# Design review: a nanobody against an anti-sigma factor antagonist

The target is an anti-sigma factor antagonist from Amycolatopsis.

Target sequence: MAFDTEAAQPTPLAMTATEHPHDAITIEVAGDVDAATSPRLRARLRDLVESRPSAVVVDMTAVGFCDSSGLSVLVQLNRYCTESGIALSIRPSKVVRRAIELTGLLATLTMAD

Starting nanobody, numbered sequentially along the chain: QVQLQESGGGVVGPGGSLRLACAFSGRTSGILDLAWFRQTPGEERDFVAAIELERDNTSYGDFVEGRFTITRDNAKNTVNLQMNFLKPEDTADYYCAAVEEINEYGLEIYWGQGTQVTVSS

The predicted pose of the binder on its target:
């Protein structure tokens, strides 16, 4: 049985992690981050940081939509990483950067452009 | 919920200075950042400056170019924006905003009423 891929399916949230030298991880996120998808993003990020890598880059350059639920995931990840000594940065799309800017989180989150 | 009140707006000549204040009160637990935005009629709000309350990290909009400084006064529960070397293009309504983490899945943004800054040529 093929996984159902019938036409007009909503754009799924895709997440791909790549390990790098010196215990660093990049996770590429593509699609929309909203109330329906943010729980999966949160769970994946929690799993990635349990090993306490030295650094994490959340690559959101392919994210076309991010609401307050998505920003909350980033804020929670930032808190965990700060407490755990993990260097966190966000590589935003234009949409994600504008969302972070308009919510006043530019002093809280670190951008990696 | 947090309550925000801006003050300190007014009219100055080019090159002048103003100091804006944002008094915050009410429930302040969970507030991550306090920020200043500005808006002219018919345009989107522009980010001016923010200060993160846990560590006092700051961030500024590109147009600020070192002319403005955001600071906290914990004794007065205010966040201040010192604005120097003002230009006519700095004329706008200036708004204080607070970003609150409501729960593990939600953020809210609260806005003040605004204070007008006019830089007359």
């Amino acid at each position: 049985m093929a996984f159902d891929t019938e036409a007009a399916q909503p754009t799924p949230l895709a997440m791909t992690a790549t390990e790098h030298p010196h215990d660093a991880i990049t996770i590429e996120v593509a699609g929309d981050v909203d109330a329906a998808t943010s729980p999966r993003l949160r769970a994946r990020l929690r799993d990635l940081v349990e090993s306490r890598p030295s650094a994490v880059v959340v690559d959101m350059t392919a994210v076309g939509f991010c609401d307050s639920s998505g920003l909350s995931v980033l804020v929670q990840l930032n808190r965990y990483c700060t407490e755990s000594g993990i260097a966190l940065s966000i590589r935003p799309s234009k949409v994600v950067r504008r969302a972070i800017e308009l919510t006043g989180l530019l002093a809280t989150l670190t951008m990696a452009d | 919920q947090v309550q925000l009140q801006e003050s300190g707006g007014g009219v100055v000549g080019p090159g002048g200075s103003l100091r804006l204040a944002c008094a915050f009160s009410g429930r302040t637990s969970g507030i991550l950042d306090l920020a200043w935005f500005r808006q002219t009629p018919g345009e989107e709000r522009d980010f001016v400056a923010a200060i993160e309350l846990e560590r006092d990290n700051t961030s500024y909009g590109d147009f600020v170019e070192g002319r403005f400084t955001i600071t906290r006064d914990n004794a007065k529960n205010t966040v201040n924006l010192q604005m120097n070397f003002l230009k006519p293009e700095d004329t706008a309504d200036y708004y204080c905003a607070a970003v609150e983490e409501i729960n593990e899945y939600g953020l809210e943004i609260y806005w003040g009423q605004g204070t007008q800054v006019t830089v007359s040529s």

None of these binders has been made or assayed, so all structures and outcomes are computed predictions.

1. The first variant combines I102L and E104P in CDR3, and it ranks higher than the starting design. Binder residue 102 makes no lasting target contact as either isoleucine or leucine. Glu104 forms backbone hydrogen bonds with target Ser72 and Gln76, whereas Pro104 only grazes Gln76, so the contacts do not explain the gain. Proline may stiffen the loop, but neither mutation is tested alone. Both carry forward in the current lead.

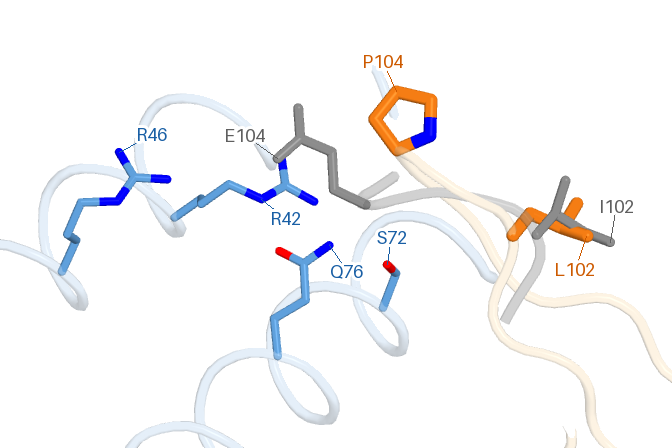
Mutations I102L and E104P, with old side chains in gray, new ones in orange, and target Arg42, Arg46, Ser72 and Gln76 in blue. In every panel, a dashed line is a polar contact in that particular model; the text follows the consensus of the predictions, so the two can differ.

2. G106E, also in CDR3, lowers predicted affinity relative to the current lead. Glu106 keeps the backbone hydrogen bond that glycine makes to target Ser72, and binder Pro104 now rests against target Gln76. No lost contact accounts for the drop; the loop may need glycine's small size or backbone freedom. Gly106 stays.

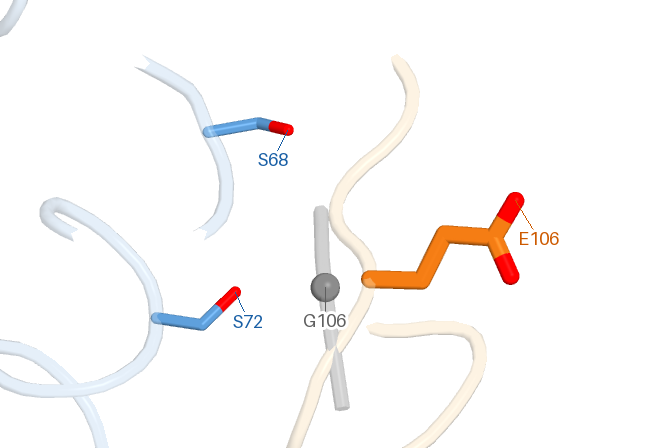
Mutation G106E beside target Ser68 and Ser72.

3. With E101G in CDR3, the variant ranks far lower. Binder Glu101 forms a salt bridge with target Arg79, and with glycine in its place the nanobody cannot be positioned reliably on the target. Losing the charge pair is a likely cause, although a more flexible loop could contribute. The current lead keeps Glu101.

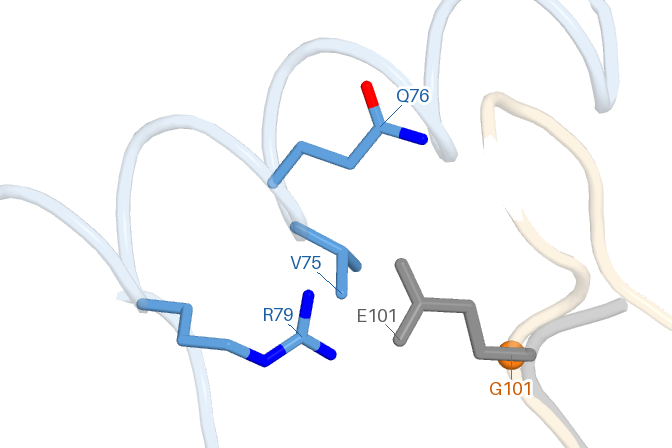
The E101G variant laid onto the earlier design's pose, with target Val75, Gln76 and Arg79.

4. E52L in CDR2 makes the modelled interaction much weaker and is dropped. Binder Glu52 lies against target Ala107, while the leucine variant has no dependable binding mode. A hydrophobic side chain might seem a natural partner for alanine, but the result suggests that this site needs polarity or charge, or cannot fit leucine's shape.

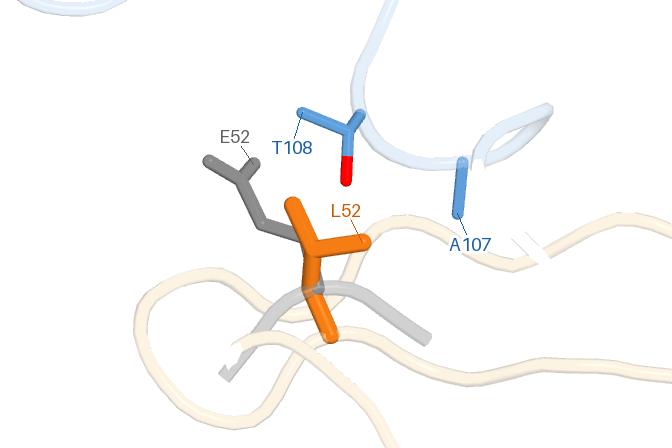
Mutation E52L near target Ala107 and Thr108.

5. E52R, at the same position, ranks far below the current lead. The contact with target Ala107 again gives way to an uncertain placement of the whole binder. Arginine is polar, so polarity alone appears insufficient. Together with the leucine result, this points to a preference for negative charge or limited bulk. Glu52 remains.

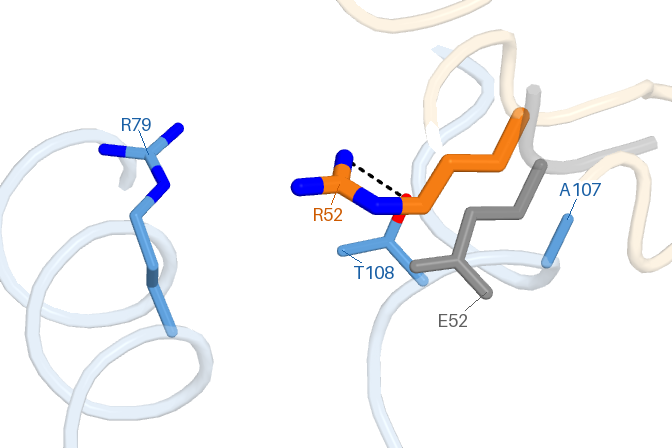
Mutation E52R with target Arg79, Ala107 and Thr108.

6. Predicted affinity is far lower with G106I in CDR3. Binder Gly106 hydrogen bonds through its backbone to target Ser72, but the isoleucine variant yields no trustworthy complex. A side chain branched next to the backbone may restrict the loop more than glutamate does, which would fit the larger penalty. The mutation is discarded.

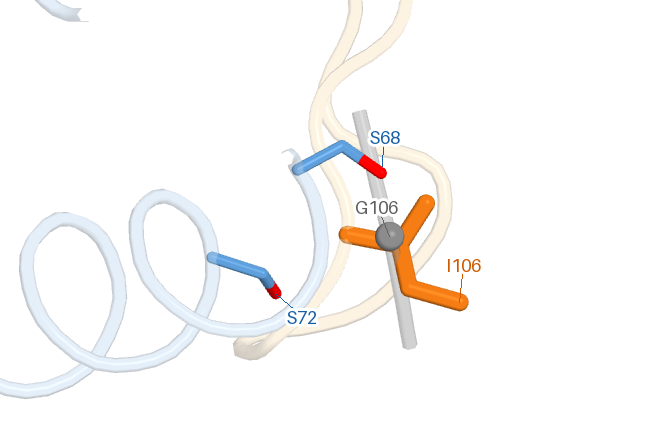
The G106I variant laid onto the earlier design's pose, with target Ser68 and Ser72.

7. D33N in CDR1 makes the modelled interaction much stronger. Binder Asp33 sits against target Gly104 and hydrogen bonds to Thr108. Asn33 keeps that packing but bonds instead to the backbone of target Thr103 and Gly104. Unlike a carboxylate, its amide can donate hydrogen bonds to backbone carbonyls, which probably explains the gain. Binder Ala50 also settles against target Gly104, while binder Val99 loses contact with target Gly104 and Leu105, and binder Leu107 with target Val75. This variant becomes the current lead.

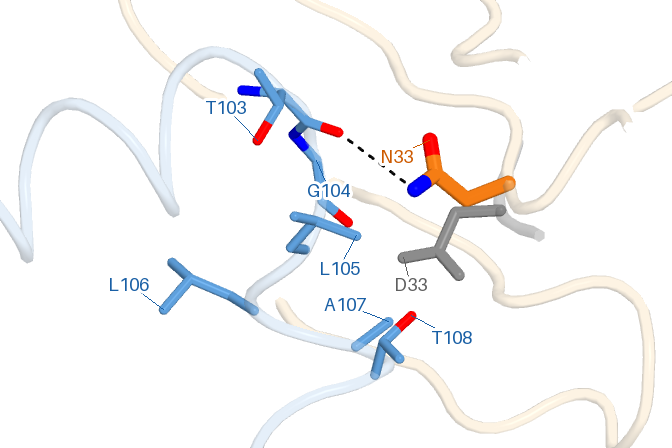
Mutation D33N alongside the target segment from Thr103 to Thr108.

8. The N33Y variant ranks far lower than the current lead. Where Asn33 bonds to the target backbone at Thr103 and Gly104, tyrosine leaves the binder without a well-defined placement. Its ring is probably too large for so close an approach, and it cannot reproduce the amide's bonding geometry. Asn33 is retained.

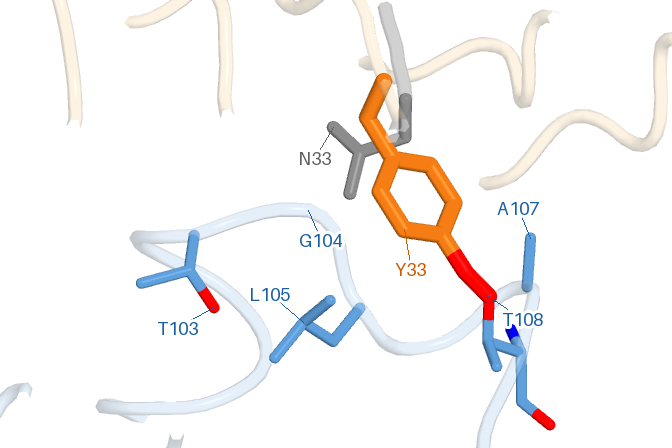
Mutation N33Y with target Thr103, Gly104, Leu105, Ala107 and Thr108.

9. Pairing T58D in CDR2 with L107S in CDR3 sharply lowers predicted affinity. In the current lead, Thr58 only brushes target Ala107, while binder Leu107 nestles against target Leu71 and Ser72. The variant gives no reliable complex. Removing leucine's hydrophobic contact is a plausible cause, but the new charge at position 58 may also matter. Neither mutation is kept.

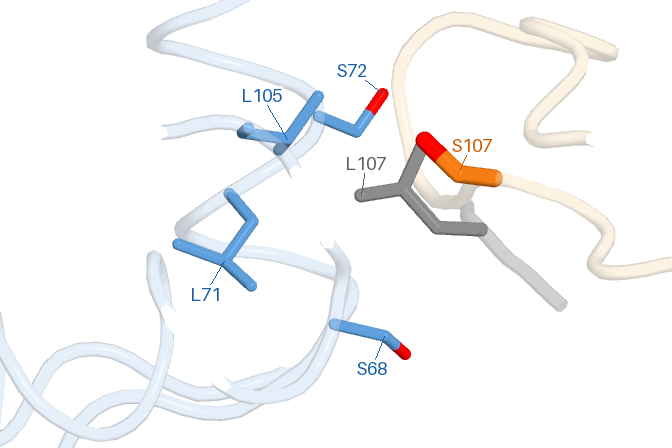
Mutation L107S near target Ser68, Leu71, Ser72 and Leu105.

10. L32M in CDR1 and A50Y in CDR2 together rank far lower. Binder Leu32 normally contacts target Val75, and binder Ala50 fits against target Gly104; after the mutations, the binding arrangement is uncertain. Tyrosine could crowd a space suited to alanine's methyl group, though its effect cannot be separated from methionine's. The current lead is unchanged.

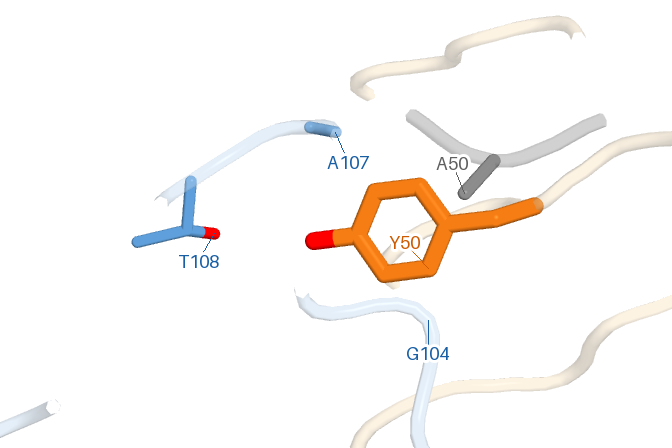
Mutation A50Y beside target Gly104, Ala107 and Thr108.

11. The modelled interaction gets much weaker with N33Q in CDR1 plus T58F in CDR2. Gln33 still bonds to the backbone of target Gly104, touches Leu105 and hydrogen bonds to Thr108, but it lacks asparagine's bond to the Thr103 backbone. Phe58, like threonine, scarcely reaches target Ala107. Binder Phe37 and Phe47 gain contact with target Gly104 as Ala50 loses it, and binder Val99 leaves target Thr103. The longer amide may shift the fit, although T58F could share responsibility. Both are dropped.

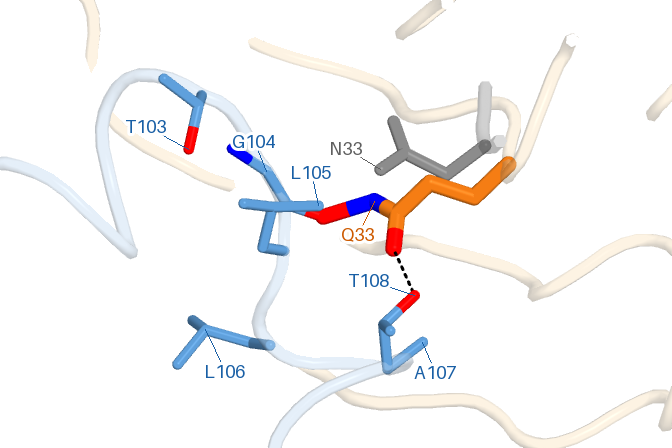
Mutation N33Q alongside target residues Thr103 through Thr108.

12. L32S in CDR1 ranks lower and is not carried forward. Serine makes no persistent contact to replace leucine's packing against target Val75. Neighbouring binder Asn33 also loses its hydrogen bonds to the target backbone and its packing against Gly104, bonding to target Thr108 instead, while binder Val99 regains contact with Gly104. Leu32 may therefore both cover a hydrophobic spot and help position Asn33.

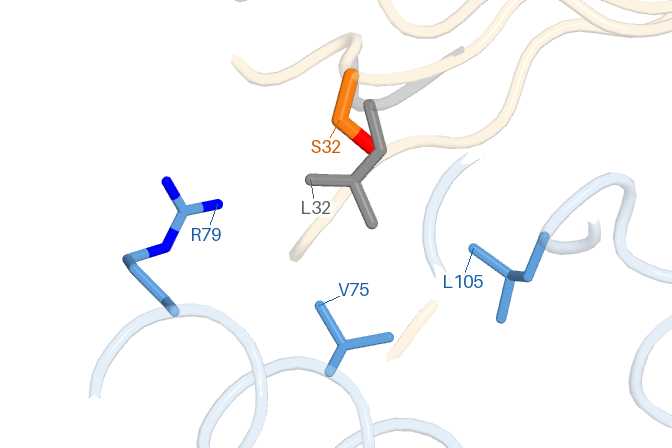
Mutation L32S with target Val75, Arg79 and Leu105.

13. Combining N57G in CDR2 with G106S in CDR3 gives much lower predicted affinity. Binder residue 57 only skims target Ala107 before and after. Ser106 trades glycine's backbone hydrogen bond to target Ser72 for a marginal contact, and binder Asn33 loses its bond to target Thr103 and its packing against Gly104. This fits a preference for glycine at 106, but a looser CDR2 could also contribute. The current lead stands.

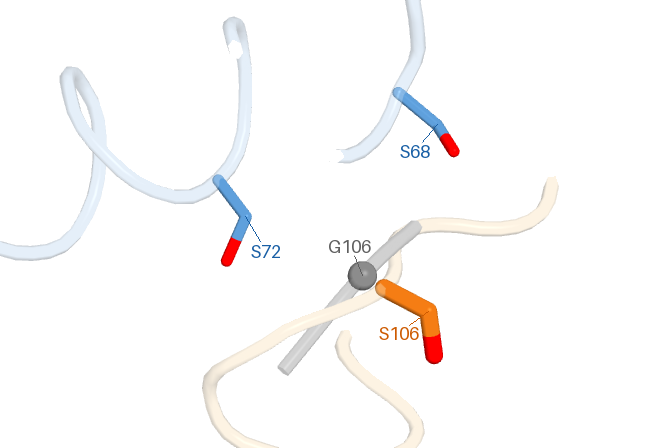
Mutation G106S next to target Ser68 and Ser72.

14. With E52D in CDR2, predicted affinity is higher. Asp52 lies against target Ala107 as glutamate does, and in CDR3, binder Tyr105 gains contact with target Ser69. Aspartate keeps the negative charge on a shorter side chain. Given the leucine and arginine results, a compact acid seems to suit this site, although no salt bridge appears to explain why. E52D joins the current lead.

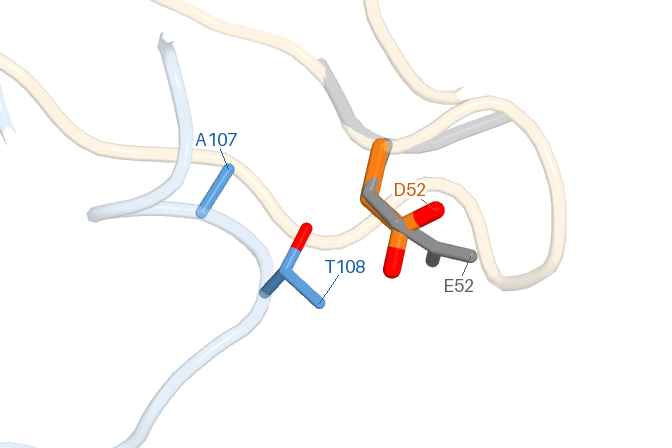
Mutation E52D near target Ala107 and Thr108.

15. N57R in CDR2 with I109L in CDR3 ranks about level with the current lead. Where Asn57 hardly meets target Ala107, Arg57 rests against it and hydrogen bonds to the backbone of target Thr108. Binder residue 109 only grazes target Leu102 in either form. The added contacts bring no net benefit, perhaps because ordering a flexible arginine has a cost. Neither mutation is adopted.

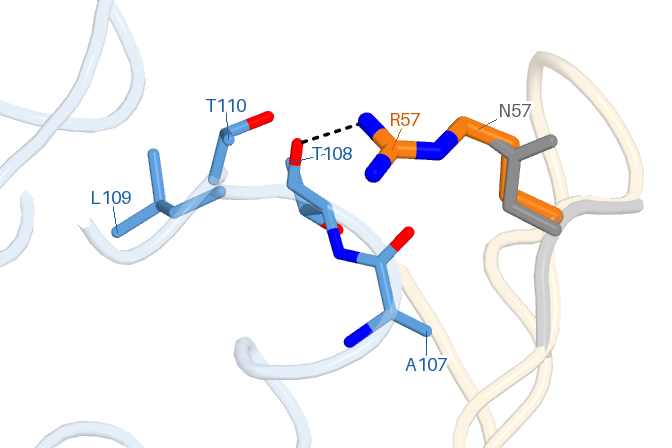
Mutation N57R with target Ala107, Thr108, Leu109 and Thr110.

16. R55T in CDR2 leaves the modelled interaction essentially unchanged. Binder Arg55 leans on target Thr82, whereas Thr55 has no stable partner on the target. That contact therefore seems to contribute little. The current lead keeps Arg55.

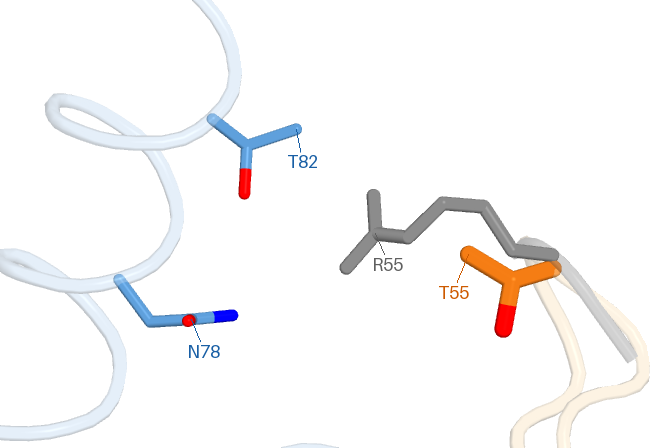
Mutation R55T beside target Asn78 and Thr82.

The best design overall is variant 14, which carries D33N, E52D, I102L and E104P. It ranks far higher than the starting nanobody, and its interface is predicted with confidence.

Final sequence: QVQLQESGGGVVGPGGSLRLACAFSGRTSGILNLAWFRQTPGEERDFVAAIDLERDNTSYGDFVEGRFTITRDNAKNTVNLQMNFLKPEDTADYYCAAVEELNPYGLEIYWGQGTQVTVSS

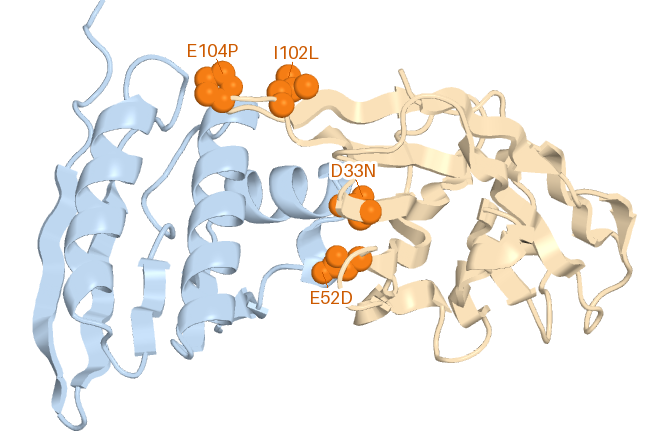
The whole final complex, with the target in pale blue, the binder in pale orange and side chains that differ from the start as orange spheres.

Against this target, the predictions favor compact side chains facing the stretch from Thr103 to Thr108. The clearest preference is for asparagine at binder position 33, where it can hydrogen bond to the target backbone at Thr103 and Gly104. Position 52, against target Ala107, does best with a short acid. Ala50 sits against target Gly104, though the evidence for keeping it small comes only from a paired mutation.

Along the target helix from Ser68 to Arg79, the predictions favor binder Leu32 on Val75, binder Glu101 paired with Arg79, and Gly106 with its backbone bonded to Ser72. A hydrophobic side chain at binder position 107, on target Leu71, probably matters too. The pair of binder Leu102 and Pro104 is favored, although their separate roles are unresolved. In the framework, Phe37 and Phe47 cover target Glu101, Leu102 and Leu106, while Glu44 and Arg45 engage target Arg98; no variant tests these positions.

The models disfavor tyrosine or a return to aspartate at binder position 33, leucine or arginine at 52, serine at 32, glycine at 101, and replacing Gly106. Positions 55, 57 and 109 tolerate threonine, arginine and leucine respectively, the last two tested together, but with no predicted gain in affinity.